# Editing a helical minibinder against Salmonella DsbA/DsbL

The target is the thiol:disulfide interchange protein DsbA/DsbL from Salmonella enterica.

Target sequence: MLLFCCARPAVAQEWESITPPVADAPAVVEFFSFYCPPCYAFSQTMGVDQAIRHVLPQGDRMVKYHVSLLGPLGHELTRAWALAMVMKETDVVEKAFFTAGMVEKRLHSPDDVRRVFMSATGISRAEYDRSIKSPAVNDMVALQERLFKEYGVRGTPSVYVRGRYHIN

Starting binder: KKKKKKKKEKKLEKLMKFIARAIKLLYQFRKELEEDGDGDVEELVKKVQEGIQLALELYEEEEKEEQ

Modelled complex:
């Protein structure tokens, strides 16, 4: 068609619109996994997450959601990440799980996930066992799984802006 | 009203360009590691960190020009 030959968008567009947009989305959303080596580099080595938070206007949020589908502990780690979000301990928990999983290679069971979480946050086993099953954590697990589908996530790390733009 | 909306759209575009630059550096870093095998990882990390710092400086300069 002649109409499409005259004005083709640049092949290397820096972002693309998602359809439909996600309502009430944080300014920046990242989907990641503790099994994802580029995610480890993105957040812990290169400092990209900190740089994004630095440039965001006051009042705008950057939120990270864990993807359950990677690795044998994917669902367990999504639940532990949900607890970290509920407790507002995401910075310390993120570093601990990346270190334990990527560097020390010692995440082999749900018990390992619990032990790493407890060591990073200082909570007791009784507190962990109670909190990991709480309604607030269940809701946050469900939210992460729903948003994974709603954003149409196909890989990690994936970054979305204003619920409308997937950054390439 | 239009001026304020246009200013917000320009700020959003700057943020998205910054994030895109950071992601491009991540995948270039990963690609260079895969092609070199045991290349100098410390040098590659330093190069990427400098690239992110430059992108941040460009973002901050553009913010000052809008003020």
């Amino acid at each position: 068609m002649l109409l499409f030959c005259c004005a083709r968008p640049a092949v290397a567009q820096e972002w693309e619109s998602i359809t439909p947009p996600v309502a009430d989305a944080p300014a920046v959303v990242e989907f990641f996994s503790f099994y994802c080596p580029p995610c480890y580099a993105f957040s812990q080595t290169m400092g990209v997450d900190q740089a994004i938070r630095h440039v965001l206007p006051q009042g705008d949020r950057m939120v990270k959601y864990h993807v359950s589908l990677l690795g044998p502990l994917g669902h367990e780690l999504t639940r532990a990440w949900a607890l970290a979000m509920v407790m507002k301990e995401t910075d310390v928990v993120e570093k601990a799980f990346f270190t334990a999983g990527m560097v020390e290679k010692r995440l082999h069971s749900p018990d390992d996930v619990r032990r790493v979480f407890m060591s990073a946050t200082g909570i007791s086993r009784a507190e962990y066992d109670r909190s990991i099953k709480s309604p607030a954590v269940n809701d946050m697990v469900a939210l992460q799984e729903r948003l994974f589908k709603e954003y149409g996530v196909r890989g990690t790390p994936s970054v979305y802006v204003r619920g409308r733009y997937h950054i390439n | 009203k239009k001026k304020k909306k246009k200013k917000k759209e320009k700020k959003l575009e700057k943020l998205m360009k910054f994030i895109a630059r950071a992601i491009k550096l991540l995948y270039q870093f990963r690609k260079e590691l895969e092609e070199d095998g045991d290349g100098d990882v410390e040098e590659l990390v330093k190069k990427v960190q400098e690239g992110i710092q430059l992108a941040l400086e460009l973002y901050e300069e553009e913010e000052k020009e809008e003020q």

Every structure and every change in binding described here came from computation, and none was measured.

## Along helix 1

Step 1 was E13K+F18L, and there was reason to expect weaker binding than with the starting design. Binder E13 had rested against target W15, while binder F18 covered target A51, I52 and V55. The variant could not be placed reliably, so its contacts were unknown. Either the charge reversal or the loss of the aromatic ring could have been responsible, and both edits were dropped.

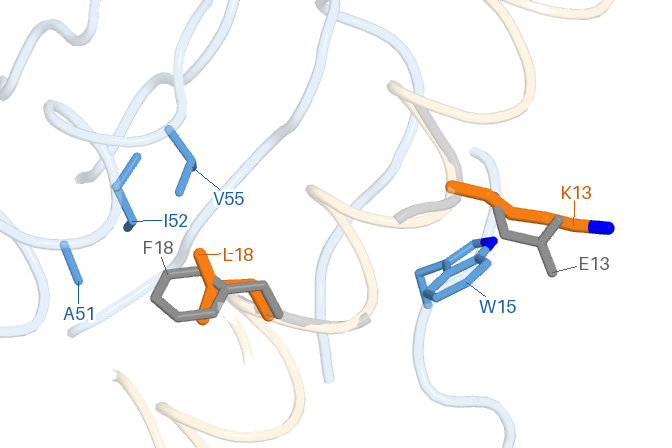
E13K+F18L near target W15, A51, I52 and V55, with old side chains in gray, new ones in orange and target residues in blue. Each close-up shows one of several predicted models, with close polar atoms joined by dashes; the text follows the consensus of the predictions, so the two can differ.

In step 2, the predicted affinity of M16I+L26S trailed that of the starting design, still the best so far. Binder M16 had reached target W15, V161, Y165 and I167, and binder L26 had touched target P38, F42, M46 and P157. Isoleucine lacks methionine's flexible reach, and serine offers little surface to bury. With two edits and no dependable model of the complex, neither could be singled out.

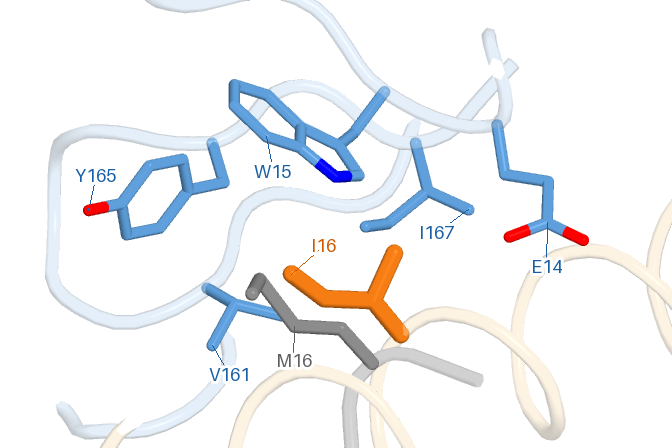
M16I near target W15, V161, Y165 and I167.

In step 3, the A22L variant was predicted to be a stronger binder and became the best design so far. Leucine kept the alanine's contact with target V48, and binder I19 picked up target V28. The larger side chain probably filled space that a methyl group had left empty.

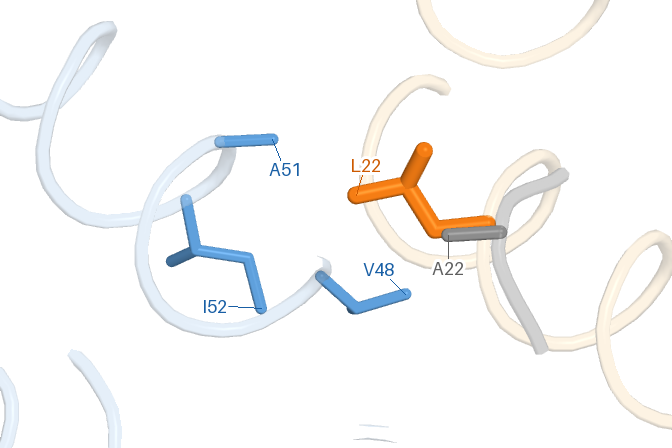
A22L beside target V48, A51 and I52.

In step 4, Y27K+L54E behaved in the models as an equivalent of the best design so far and was not kept. Neither original residue had held a steady contact. Binder K27 formed a hydrogen bond to the backbone of target N168, while binder E54 stayed clear of the target. Binder F29 also gained target M46 and binder I19 lost target V28, with no net benefit.

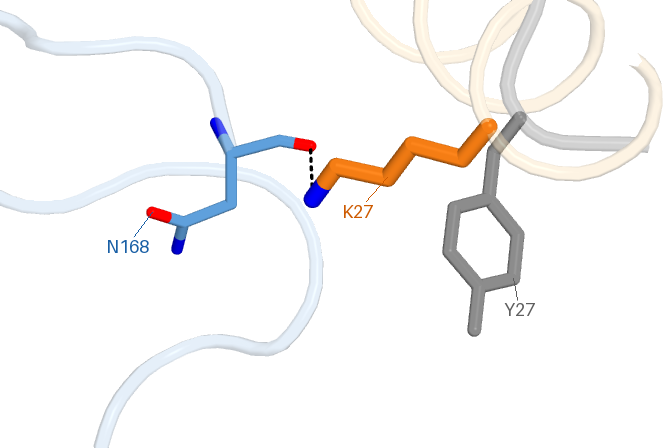
Y27K beside target N168.

Step 5 was I23K, which was expected to weaken binding and was discarded. Binder I23 had nestled among target F42, V159 and I167, and the lysine variant had no trustworthy placement. Burying a charge among those nonpolar side chains would mean stripping away its water with little in return, a likely reason for the loss.

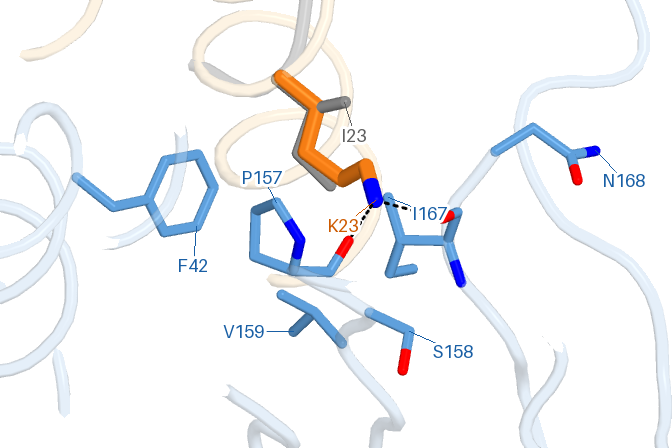
I23K among target F42, V159 and I167.

## Both helices and the surface around target T45 and M46

In step 6, the predicted affinity of L15G+Q49E fell far below that of the best design so far. Binder L15 had leaned on target L56, and binder Q49 had hydrogen-bonded to the backbone of target T45. The variant's position was uncertain. Glycine removes a hydrophobic side chain and tends to destabilize helices, while glutamate lacks glutamine's hydrogen-bond donor, so either edit could have hurt. Neither was kept.

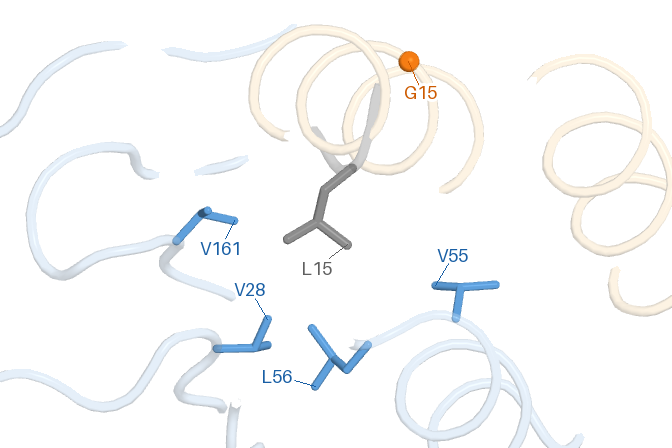
L15G near target V28, V55, L56 and V161, with the variant laid onto the earlier design's pose.

In step 7, the Q49I variant was predicted to be a much weaker binder and was also set aside. It too lacked a reliable placement, but this time only binder position 49 had changed. Isoleucine cannot make glutamine's hydrogen bond to the backbone of target T45, which suggested that this bond mattered. Its loss might also have accounted for step 6, leaving the cost of L15G unknown.

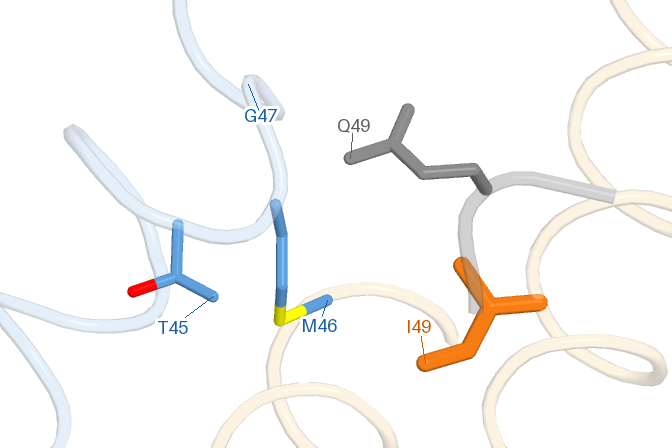
Q49I near target T45, M46 and G47, with the variant laid onto the earlier design's pose.

In step 8, V48A behaved as a greatly improved binder in the predictions and became the best design so far. Binder A48 still touched target M46, as the valine had. Binder F29 gained target M46, and binder L26 traded target P157 for A41. The smaller side chain may have let the helices settle more comfortably around target M46, and alanine also suits a helix better than valine does. The F29 contact was unlikely to be the whole explanation, since it had appeared in step 4 without an overall gain.

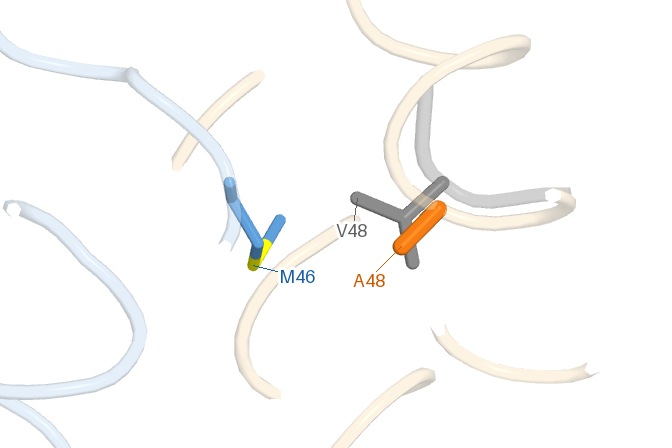
V48A beside target M46.

Step 9 was A20E+L25A, and there was reason to expect far weaker binding, so neither edit was carried forward. Binder A20 had sat against target E14, and binder L25 had only grazed target M46. No convincing complex emerged. A glutamate next to target E14 could have caused charge repulsion or crowding, but trimming L25 could also have loosened the binder's own packing.

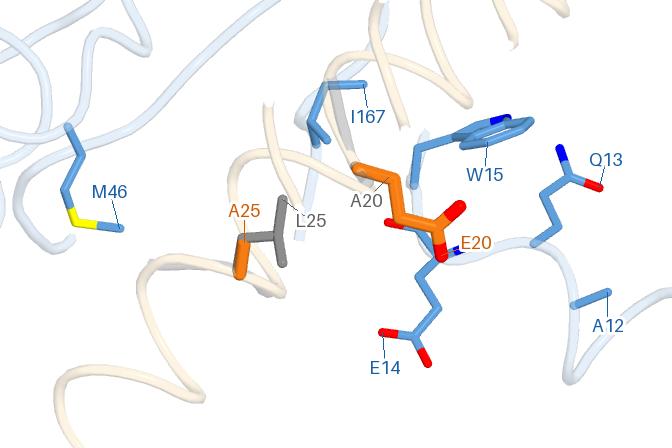
A20E+L25A near target E14, W15, M46 and I167.

## Target P38, F42, M46 and V48

In step 10, the predicted affinity of L26N+I52L exceeded that of the best design so far, and both edits were kept. Binder L26 had touched target P38, A41, F42 and M46. Asparagine retained F42 and M46 and hydrogen-bonded to the backbone of P38, showing that a polar group could find a partner here. Binder L52 kept the isoleucine's contact with target M46 and added target V48.

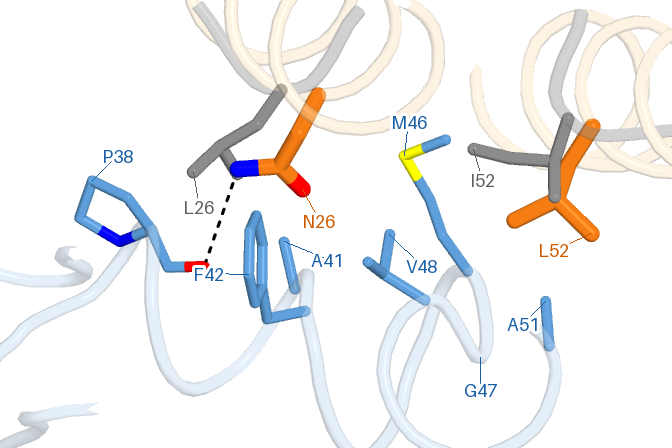
L26N+I52L near target P38, A41, F42, M46 and V48.

In step 11, the L52I variant, which undid one of those edits, was predicted to bind about as well as the best design so far. Binder I52 held on to target M46 but lost target V48. That extra contact seemed to be worth little, pointing to L26N as the main source of the gain in step 10. Leucine stayed.

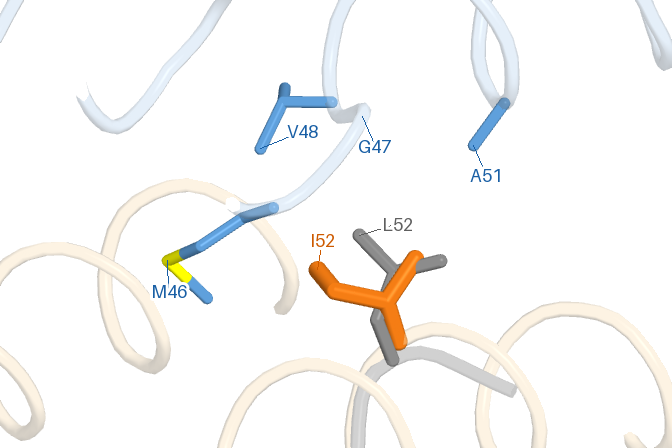
L52I near target M46, G47, V48 and A51.

## The rim and outer surface

In step 12, K17L behaved as an equivalent binder in the models and was not adopted. Binder K17 had lain against target W15, and leucine touched both W15 and E14. The nonpolar stem of lysine probably already did what leucine could do against the tryptophan.

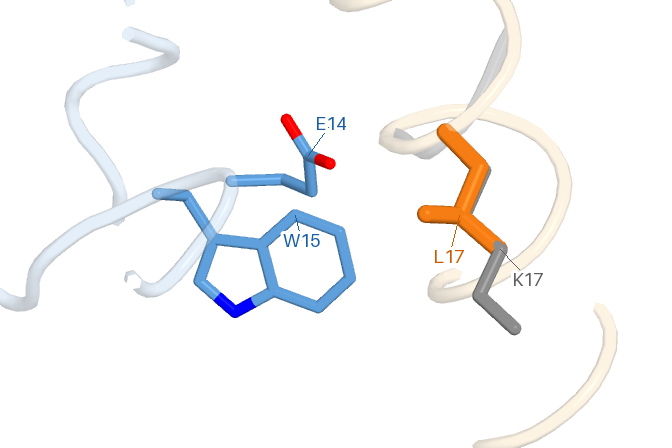
K17L beside target E14 and W15.

Step 13 was Y59F, which was expected to make binding neither stronger nor weaker. Both rings rested on target V55. In the starting design, binder Y59 had also hydrogen-bonded to that residue's backbone, but the bond was no longer seen by this stage. The hydroxyl appeared dispensable, though tyrosine was retained.

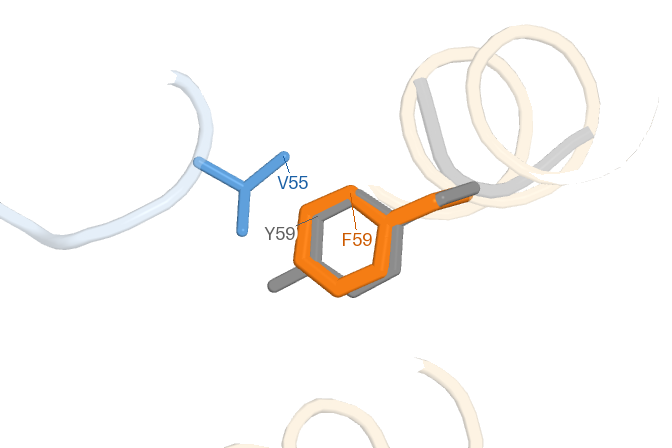
Y59F beside target V55.

In step 14, the predicted affinity of K14R+R30M surpassed that of the best design so far, and the pair was carried forward. Binder position 14 had no steady target contact with either residue, and binder M30 touched target P37 and P38 just as arginine had. An uncharged side chain might suit those proline rings better, but the contacts did not explain the gain and neither edit was tried alone.

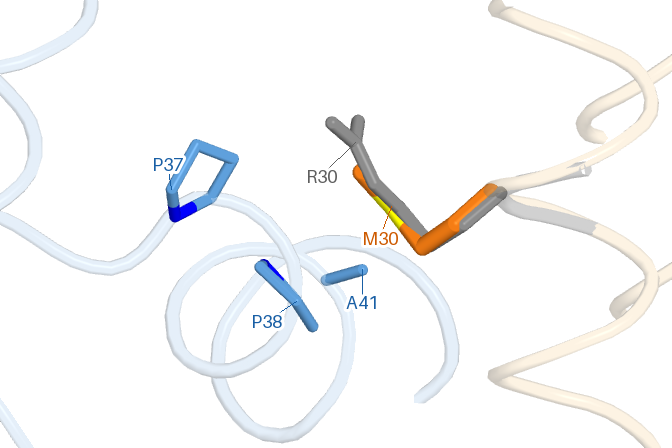
R30M near target P37, P38 and A41.

In step 15, the K5E+K64R variant was predicted to be no different from the best design so far and was left behind. These positions, near the binder's two ends, made no lasting contact with the target before or after, which fitted the unchanged result.

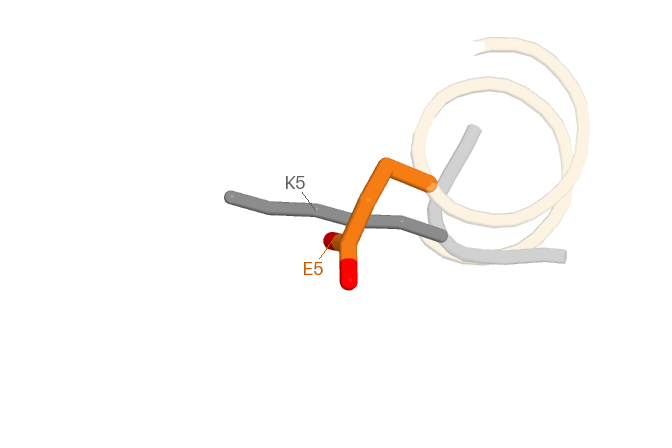
K5E, with no target residue close enough to be drawn.

Step 16 tried Y59F on the design that now carried R14 and M30, and the variant behaved as an equivalent binder in the predictions. Phenylalanine again matched tyrosine's contact with target V55, supporting the idea that the hydroxyl added little. Binder Y59 stayed.

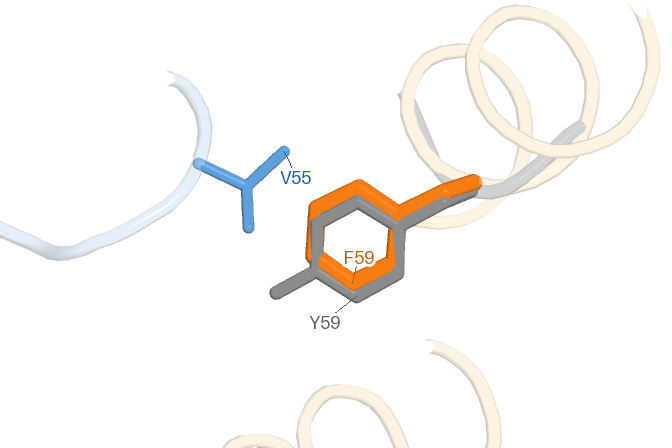
Y59F next to target V55.

## Helix 1 opposite target V48 and A51

Step 17 was L22F, which was expected to weaken binding greatly and was rejected. Binder L22 had touched target V48, and phenylalanine reached both V48 and A51, so the loss came despite an added contact. Taken with step 3, this suggested a space of limited size, underfilled by alanine and crowded by a rigid ring.

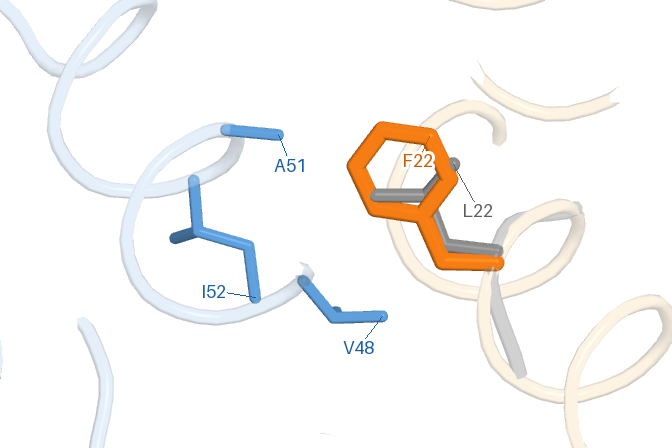
L22F near target V48, A51 and I52.

In step 18, the predicted affinity of L22F+N26K trailed that of the best design so far by a wide margin, and it was not kept. Binder F22 again touched target V48 and A51. Binder N26 had by now been hydrogen-bonding to the backbones of target P38 and F42. Lysine still touched those two residues, but lost target M46 and bonded to the backbone of target P157 instead.

The neighbors shifted too. Binder F29 moved from target T45 toward P37 and P38, binder M30 lost target P37, and binder L52 swapped target M46 for G47. Since L22F alone had caused a large predicted loss, the lysine's own effect remained unclear, beyond its failure to rescue the variant.

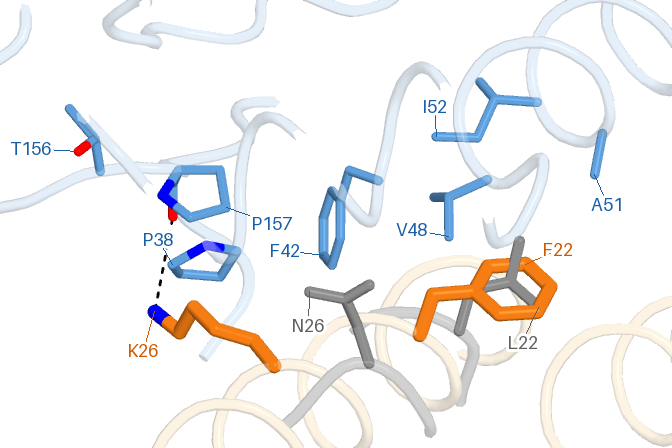
L22F+N26K near target P38, F42, V48, A51 and P157.

## The resulting interface

The best design overall came from step 14 and carried K14R+A22L+L26N+R30M+V48A+I52L. It was predicted to bind far better than the start, with a confidently modelled interface.

Final binder: KKKKKKKKEKKLERLMKFIARLIKLNYQFMKELEEDGDGDVEELVKKAQEGLQLALELYEEEEKEEQ

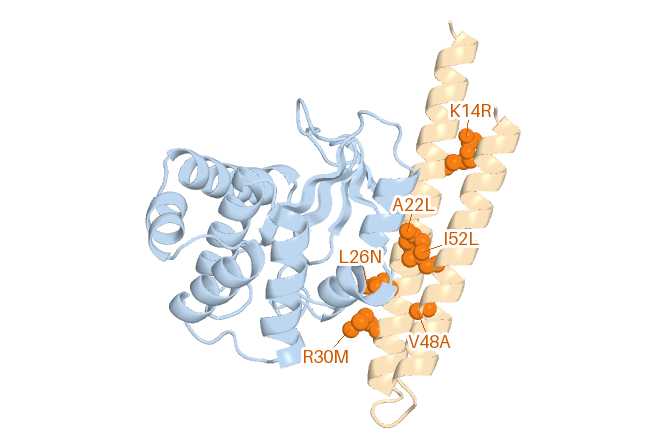
The whole final complex, with the target in pale blue, the binder in pale orange and side chains that differ from the start as orange spheres.

The predictions favored a hydrophobic face on helix 1. Binder M16, I19 and I23 together covered target W15, F42, I52, V159, V161, Y165 and I167, flanked by binder L15 and F18. Of these, only position 23 was changed alone, and it did not tolerate lysine. Binder position 22 did best with the medium-sized leucine against target V48.

Around target M46, the predictions favored a small alanine at binder position 48 and either leucine or isoleucine at 52, with binder F29 alongside. They also favored two amide side chains bonding to the target's backbone: binder N26 to target P38 and F42, and binder Q49 to target T45. Binder M30 against the target's prolines was favored only in combination with R14. Positions 17 and 59 and the binder's ends accepted the substitutions tried, without predicted benefit.

The clearest things to avoid, according to the predictions, were a buried charge at binder position 23, a bulky ring at 22 and the loss of the glutamine at 49. A glutamate at binder position 20, facing target E14, was also suspect, though it was never tried alone.